Substitutions in a minibinder against single-stranded DNA-binding protein

The target was a single-stranded DNA-binding protein from the Terrabacteria group.

Target sequence: MNKVILIGRTTKDIELKGDETKVANFTLAVIRNVNKEVTDFIPCVAFNHKAEILEKYVKKGNKVAIQGNIQISKYEKDGKTEYNTQVVVDEVFLQ

Starting binder sequence: SSAEEVLREFAELMFKYSDDDDLGAFIFWTDDDEFTAEQLRKMLKYVEDLAKKNPDNEELKNFIKILKEMIEEAENS

Nothing here was measured in an experiment: all structures and binding effects were computational predictions.

(1) The effect of binder substitutions E12D, F26Q and E34Q was to reduce predicted target engagement relative to the starting design. In that design, E12 on the binder's first helix lay against target F93, while binder E34 only grazed target M1. F26, on the binder's strand, paired its backbone with target I5 and also packed against it. The mutant could not be placed reliably on the target. A polar glutamine may have suited I5 poorly, but the three substitutions could not be judged separately.

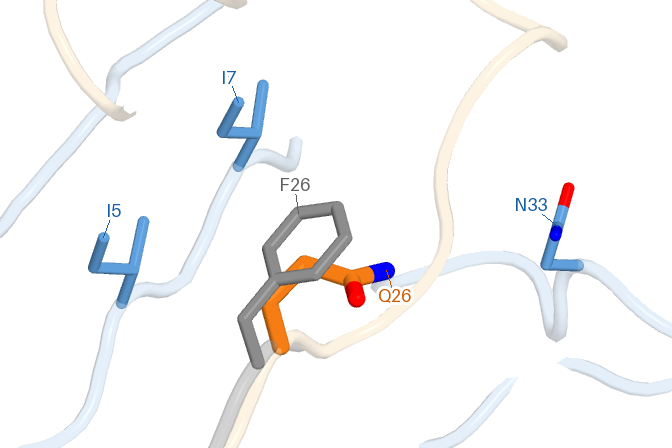
F26Q near target I5, I7 and N33, with the old side chain in gray, the new one in orange and target residues in blue. Only one of the repeated predictions is pictured each time, with dashes for its possible hydrogen bonds; the text counts only contacts that most of the models share.

(2) With A11M, F15A and D32E, predicted affinity diminished versus the starting design. Binder A11 had sat against target I5 and F93, and binder F15 had covered target K63, V64, A65, F93, L94 and Q95. Binder D32 had shared a backbone hydrogen bond with target M1. No dependable complex emerged for the mutant. Plausibly, alanine left a largely nonpolar patch uncovered or methionine crowded a snug site, though neither was tested alone.

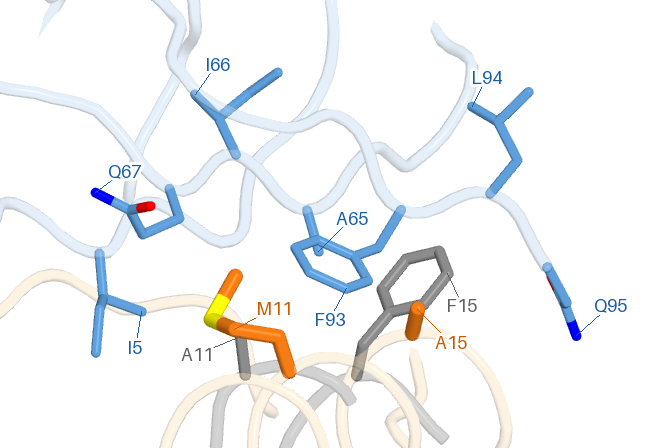
F15A and A11M near target I5, A65, Q67, F93, L94 and Q95.

(3) R8A, L23A and F26I gave a worse predicted binder than the starting design. Binder R8 had formed a salt bridge with target E91 and leaned on target F93, binder L23 had contacted target I7 and K63, and binder F26 had lain along target I5. The mutant's position on the target was uncertain. Losing a charge pair and some nonpolar surface together could have accounted for the decline.

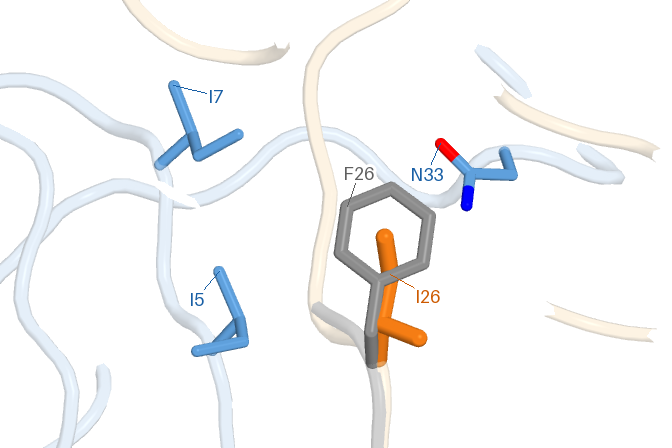
F26I beside target I5, I7 and N33.

(4) The bottom line on S18F, D22S and A25G was poorer predicted binding than that of the starting design. Binder S18 had only brushed target K63, binder D22 had made a salt bridge with target K36, and binder A25 had made a backbone hydrogen bond to target N33. Serine could not supply the lost charge, and glycine tends to loosen a strand. Without a trustworthy model of the mutant complex, both explanations remained conjecture.

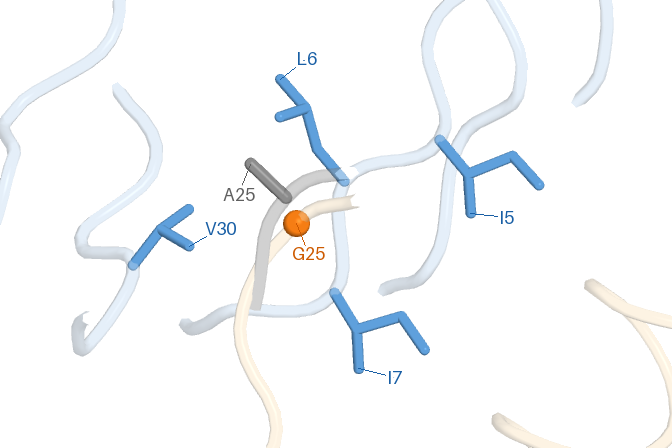
A25G near target I5, L6, I7 and V30.

(5) The L7F mutant's predicted binding was weaker than that of the starting design, which remained the best design so far. L7, on the binder's first helix, had fitted among target K3, I5 and Q67, and the contacts of its replacement could not be established. Both side chains are hydrophobic, so this single substitution suggested a limit of size or shape, with a rigid ring fitting less well than leucine.

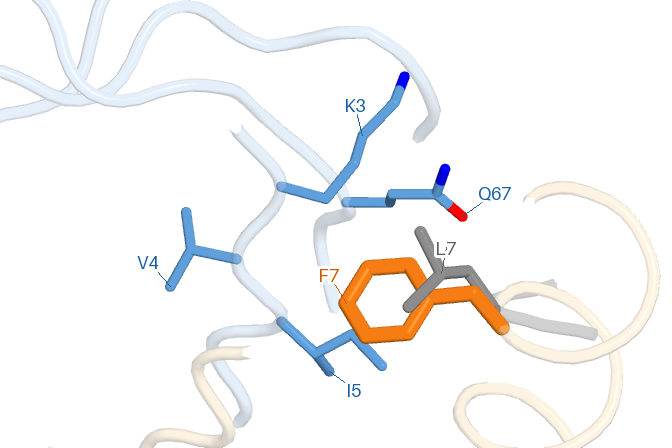
L7F among target K3, V4, I5 and Q67.

(6) The binder bearing M14S was predicted to outperform the starting design by a wide margin, and it became the best design so far. Methionine at this helix position had scarcely reached target I7, whereas serine packed against it. Binder S18 gained a hydrogen bond to target K63, and binder L23 gained contact with target R9 and V30. Meanwhile, binder D22 lost its salt bridge to target K36, and binder F26 its packing on target I5. The smaller residue may have let the helix and the loop after it settle closer to the target, at least with the loop sequence then present.

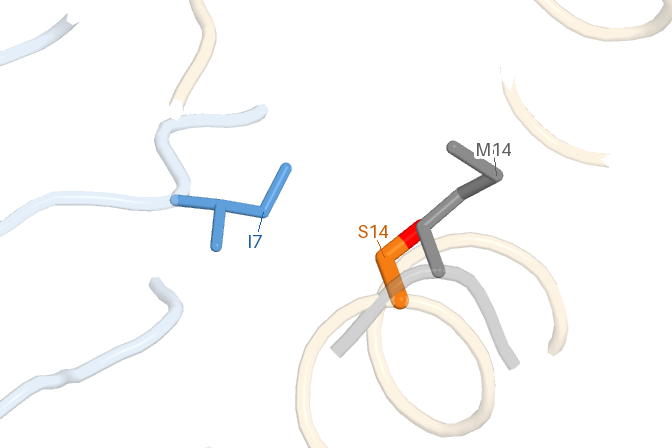
M14S beside target I7.

(7) The effect of L23V, F35L and Y46Q was a large reduction in predicted engagement relative to the best design so far. Binder L23 had spanned target I7, G8, R9, V30, I31 and K63, but the shorter valine reached only I7 and I31. Binder L35 preserved the contact with target M1, and position 46 gave up a marginal one with target I7. Binder S14 and F26 also lost their packing on I7, although some contacts formed elsewhere. Thinner coverage around target I7 was a likely cause, but no single substitution could be blamed.

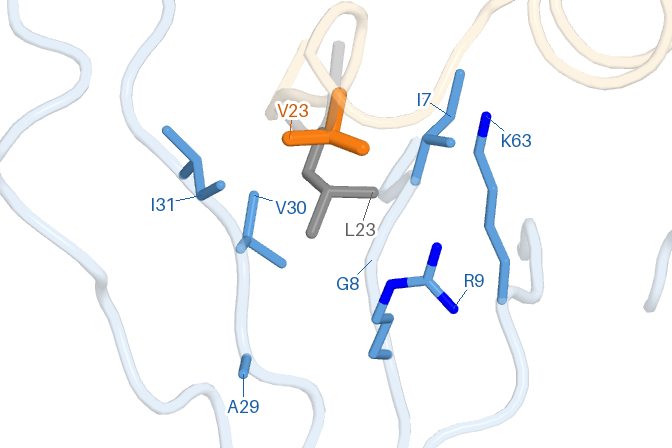
L23V near target I7, G8, R9, V30, I31 and K63.

(8) With L23D, G24L and F28V, predicted affinity improved over the best design so far, and all three were carried forward. Binder D23 touched less of the target than leucine had, but it stayed against target V30 and I31 and added a hydrogen bond to the backbone of I31. Binder L24 kept the backbone pairing with target I7 and added packing on target I5 and I7, where glycine had offered no side chain. Binder V28 stopped packing on target K3 but kept its backbone bond there and its contact with target M1. The new hydrogen bond and nonpolar cover may together have outweighed the losses, which included binder F10 on target I5 and binder S14 on target I7.

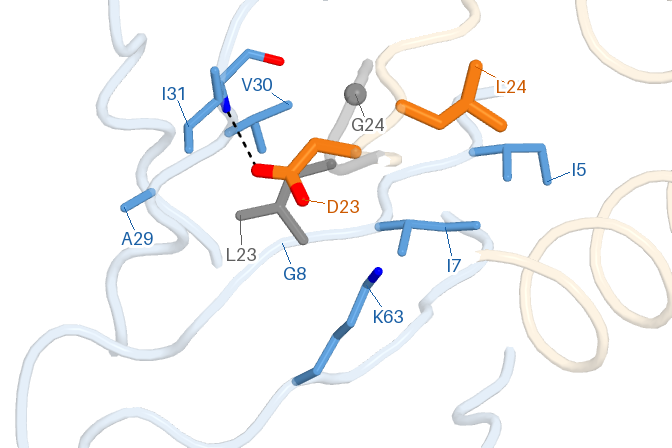
L23D and G24L near target I5, I7, V30, I31 and K63.

(9) S18H, D20E and D33N brought essentially no change in predicted binding against the best design so far and were not kept. Binder H18 packed on target K63 where serine had hydrogen-bonded to it. Binder E20 maintained the salt bridge with target R9, and position 33 stayed at the fringe of target M1. Target K63 gained a salt bridge with binder D23 and lost a backbone hydrogen bond with binder D22. These exchanges appeared to balance.

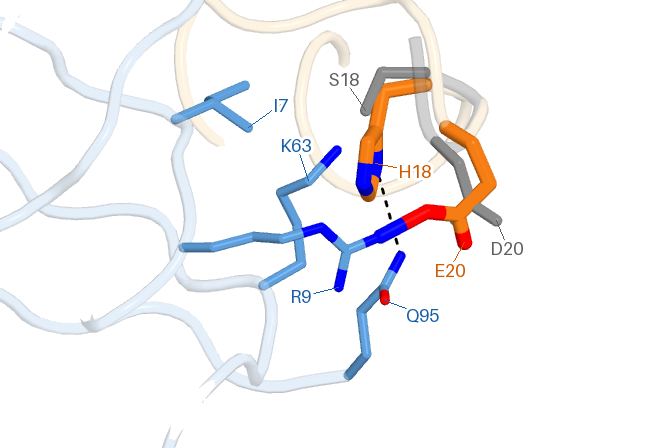
S18H and D20E near target I7, R9, K63 and Q95.

(10) The bottom line on F15M was poorer predicted binding than that of the best design so far. Methionine still touched target K63, V64, A65, F93, L94 and Q95, but it lacked the phenylalanine's contact with target I7. A backbone hydrogen bond to target K63 also passed from binder D22 to S18. The inference was that a broad aromatic ring filled this site better than a slender, flexible chain, even a hydrophobic one.

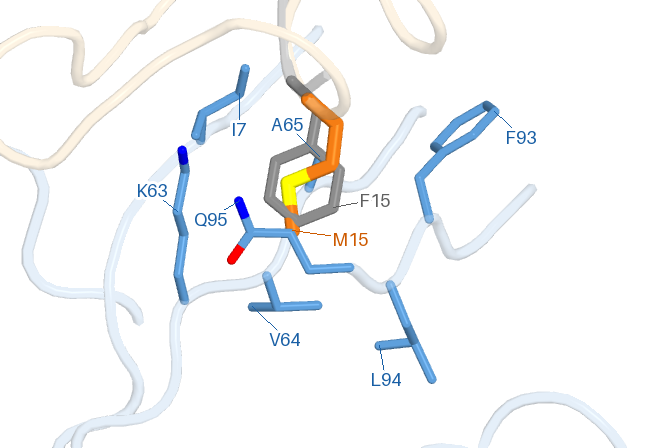
F15M among target I7, K63, V64, A65, F93, L94 and Q95.

(11) For the mutant with D22P, F26H and D32P, predicted binding was far weaker than that of the best design so far. All three binder positions had made backbone hydrogen bonds: D22 with target K63, F26 with target I5 and D32 with target M1. No reliable bound arrangement was found. Proline lacks an amide hydrogen and restricts the backbone, so it may have disturbed the loops flanking the strand, while histidine put a more polar ring beside I5. Their separate shares were unknown.

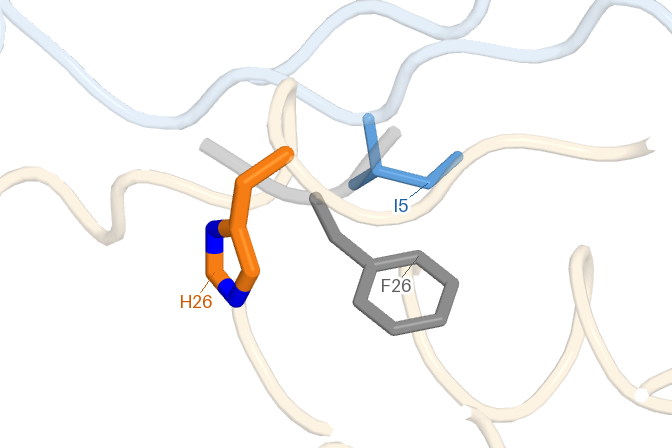
F26H beside target I5, with the mutant laid onto the earlier design's pose.

(12) The binder bearing F15E was predicted to underperform the best design so far by a large margin. Glutamate retained contact with target A65 and F93 and hydrogen-bonded to the backbone of target Q95, but it gave up the packing on target I7, K63, V64 and L94. Binder D23 also lost contact with target V30. Reduced coverage and the cost of placing a charge on a largely nonpolar surface probably explained why it fared worse than methionine.

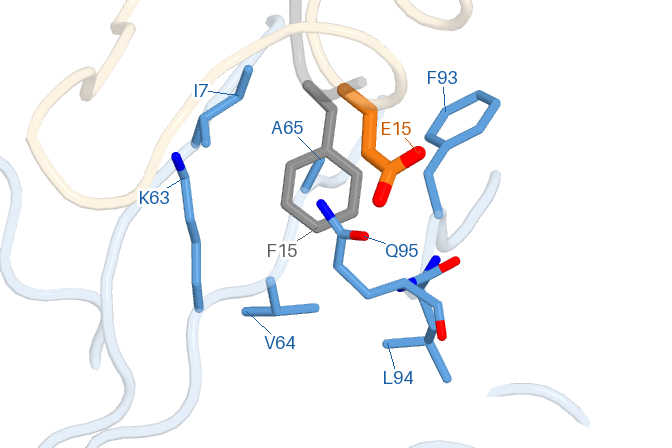
F15E among target I7, K63, V64, A65, F93, L94 and Q95.

(13) With E12R, D22E and F35L, predicted affinity improved over the best design so far, and this mutant took its place. Binder R12 rested on target F93 as glutamate had, binder E22 kept the backbone hydrogen bond to target K63, and position 35 lost its steady contact with target M1. Elsewhere, binder E4 and F10 came to pack on target K3 and I5, respectively, while binder L24 left I5. The first helix may have seated better, but the contacts at the substituted positions did not explain the gain.

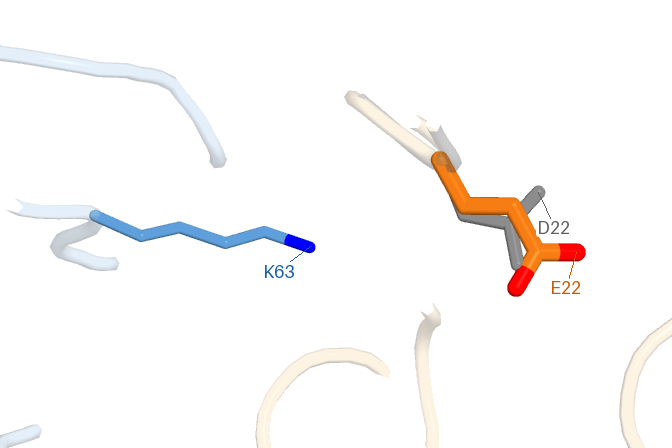
D22E beside target K63.

(14) The effect of S14M was to leave predicted engagement comparable to that of the best design so far, so serine stayed. Both side chains only skimmed target I7. Target K63 lost its hydrogen bond with binder S18 and gained a backbone hydrogen bond with binder D20. This substitution undid the one in mutant 6 without undoing its large benefit, which suggested that the value of serine had depended on surroundings that had since changed.

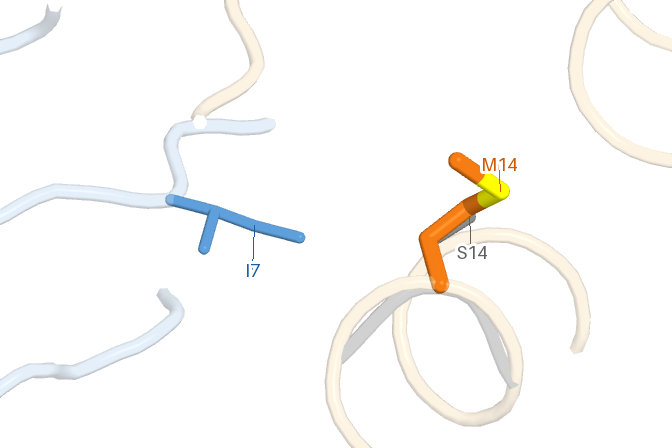
S14M beside target I7.

(15) S14M, W29N and D32G produced no appreciable change in predicted binding from the best design so far and were not adopted. Position 14 again hardly touched target I7. Binder W29 had lain against target N2 and I70, whereas asparagine merely grazed target M1. Binder G32 kept the backbone pairing with M1, which required no side chain, and binder E4 gained a salt bridge with target K3. The tryptophan's packing therefore seemed either dispensable or compensated.

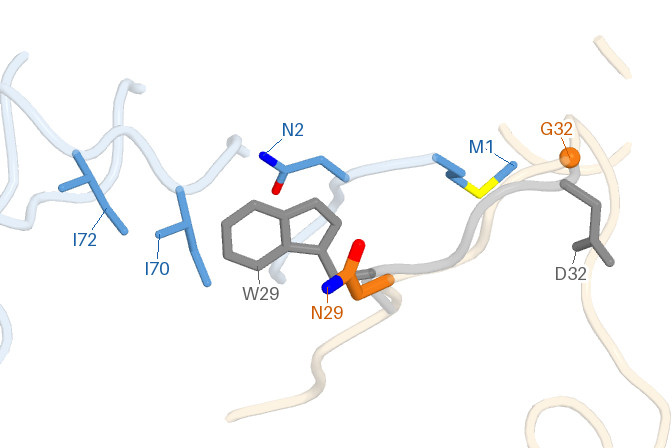
W29N and D32G near target M1, N2, I70 and I72.

(16) The bottom line on I27V was predicted binding about equal to that of the best design so far, and isoleucine was retained. Binder I27 had contacted target V4 and I70, while valine, one carbon smaller, reached only V4. Together with the previous mutant, this suggested that neither contact with target I70 contributed much individually.

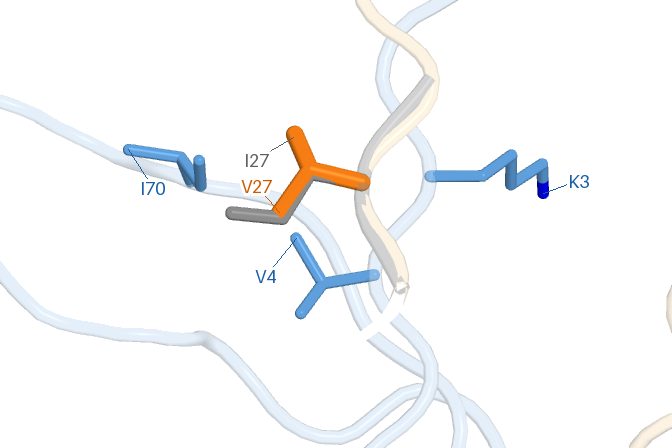
I27V near target K3, V4 and I70.

The overall best design was mutant 13, which carried E12R, M14S, D22E, L23D, G24L, F28V and F35L. Its interface was modelled with confidence, and its predicted binding was far better than that of the starting design.

Final binder sequence: SSAEEVLREFARLSFKYSDDDEDLAFIVWTDDDELTAEQLRKMLKYVEDLAKKNPDNEELKNFIKILKEMIEEAENS

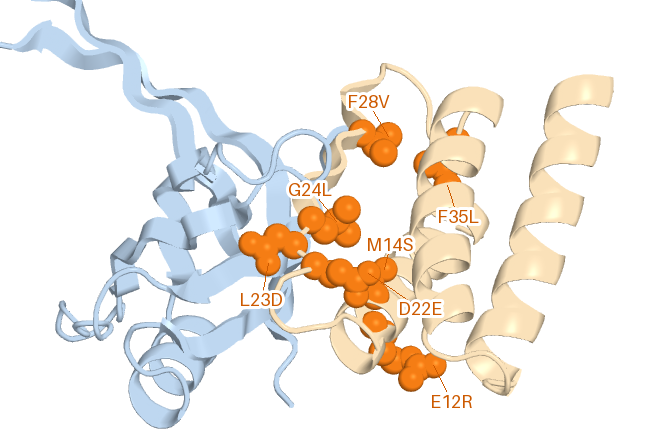
The whole final complex, with the target in pale blue, the binder in pale orange and the side chains that differ from the start as orange spheres.

Overall, the predictions favored a binder that paired a strand with the target's N-terminal strand and laid a helix over the adjoining nonpolar surface. Binder positions 24, 26 and 28 bonded backbone to backbone with target I7, I5 and K3, and positions 30 and 32 did so with target M1. On the helix, the clearest preferences were for phenylalanine at 15, covering the patch around target I7, A65 and F93, and for leucine over phenylalanine at 7. A small A11, an R8 paired with target E91 and an aromatic F26 also seemed worth keeping, although they were changed only in combinations.

In and beside the binder's loop, the predictions favored a hydrogen-bonding aspartate at 23 together with a hydrophobic leucine at 24, and either acidic residue at 20 reached target R9. Positions 27 and 29 tolerated smaller side chains, while serine at 14 helped early and later made little difference. The substitutions to avoid, by these predictions, were a flexible or especially an acidic residue at 15 and a bulky ring at 7. On the weaker evidence of combined substitutions, so were alanine or valine at 23, glycine at 25 and prolines in the loops flanking the strand.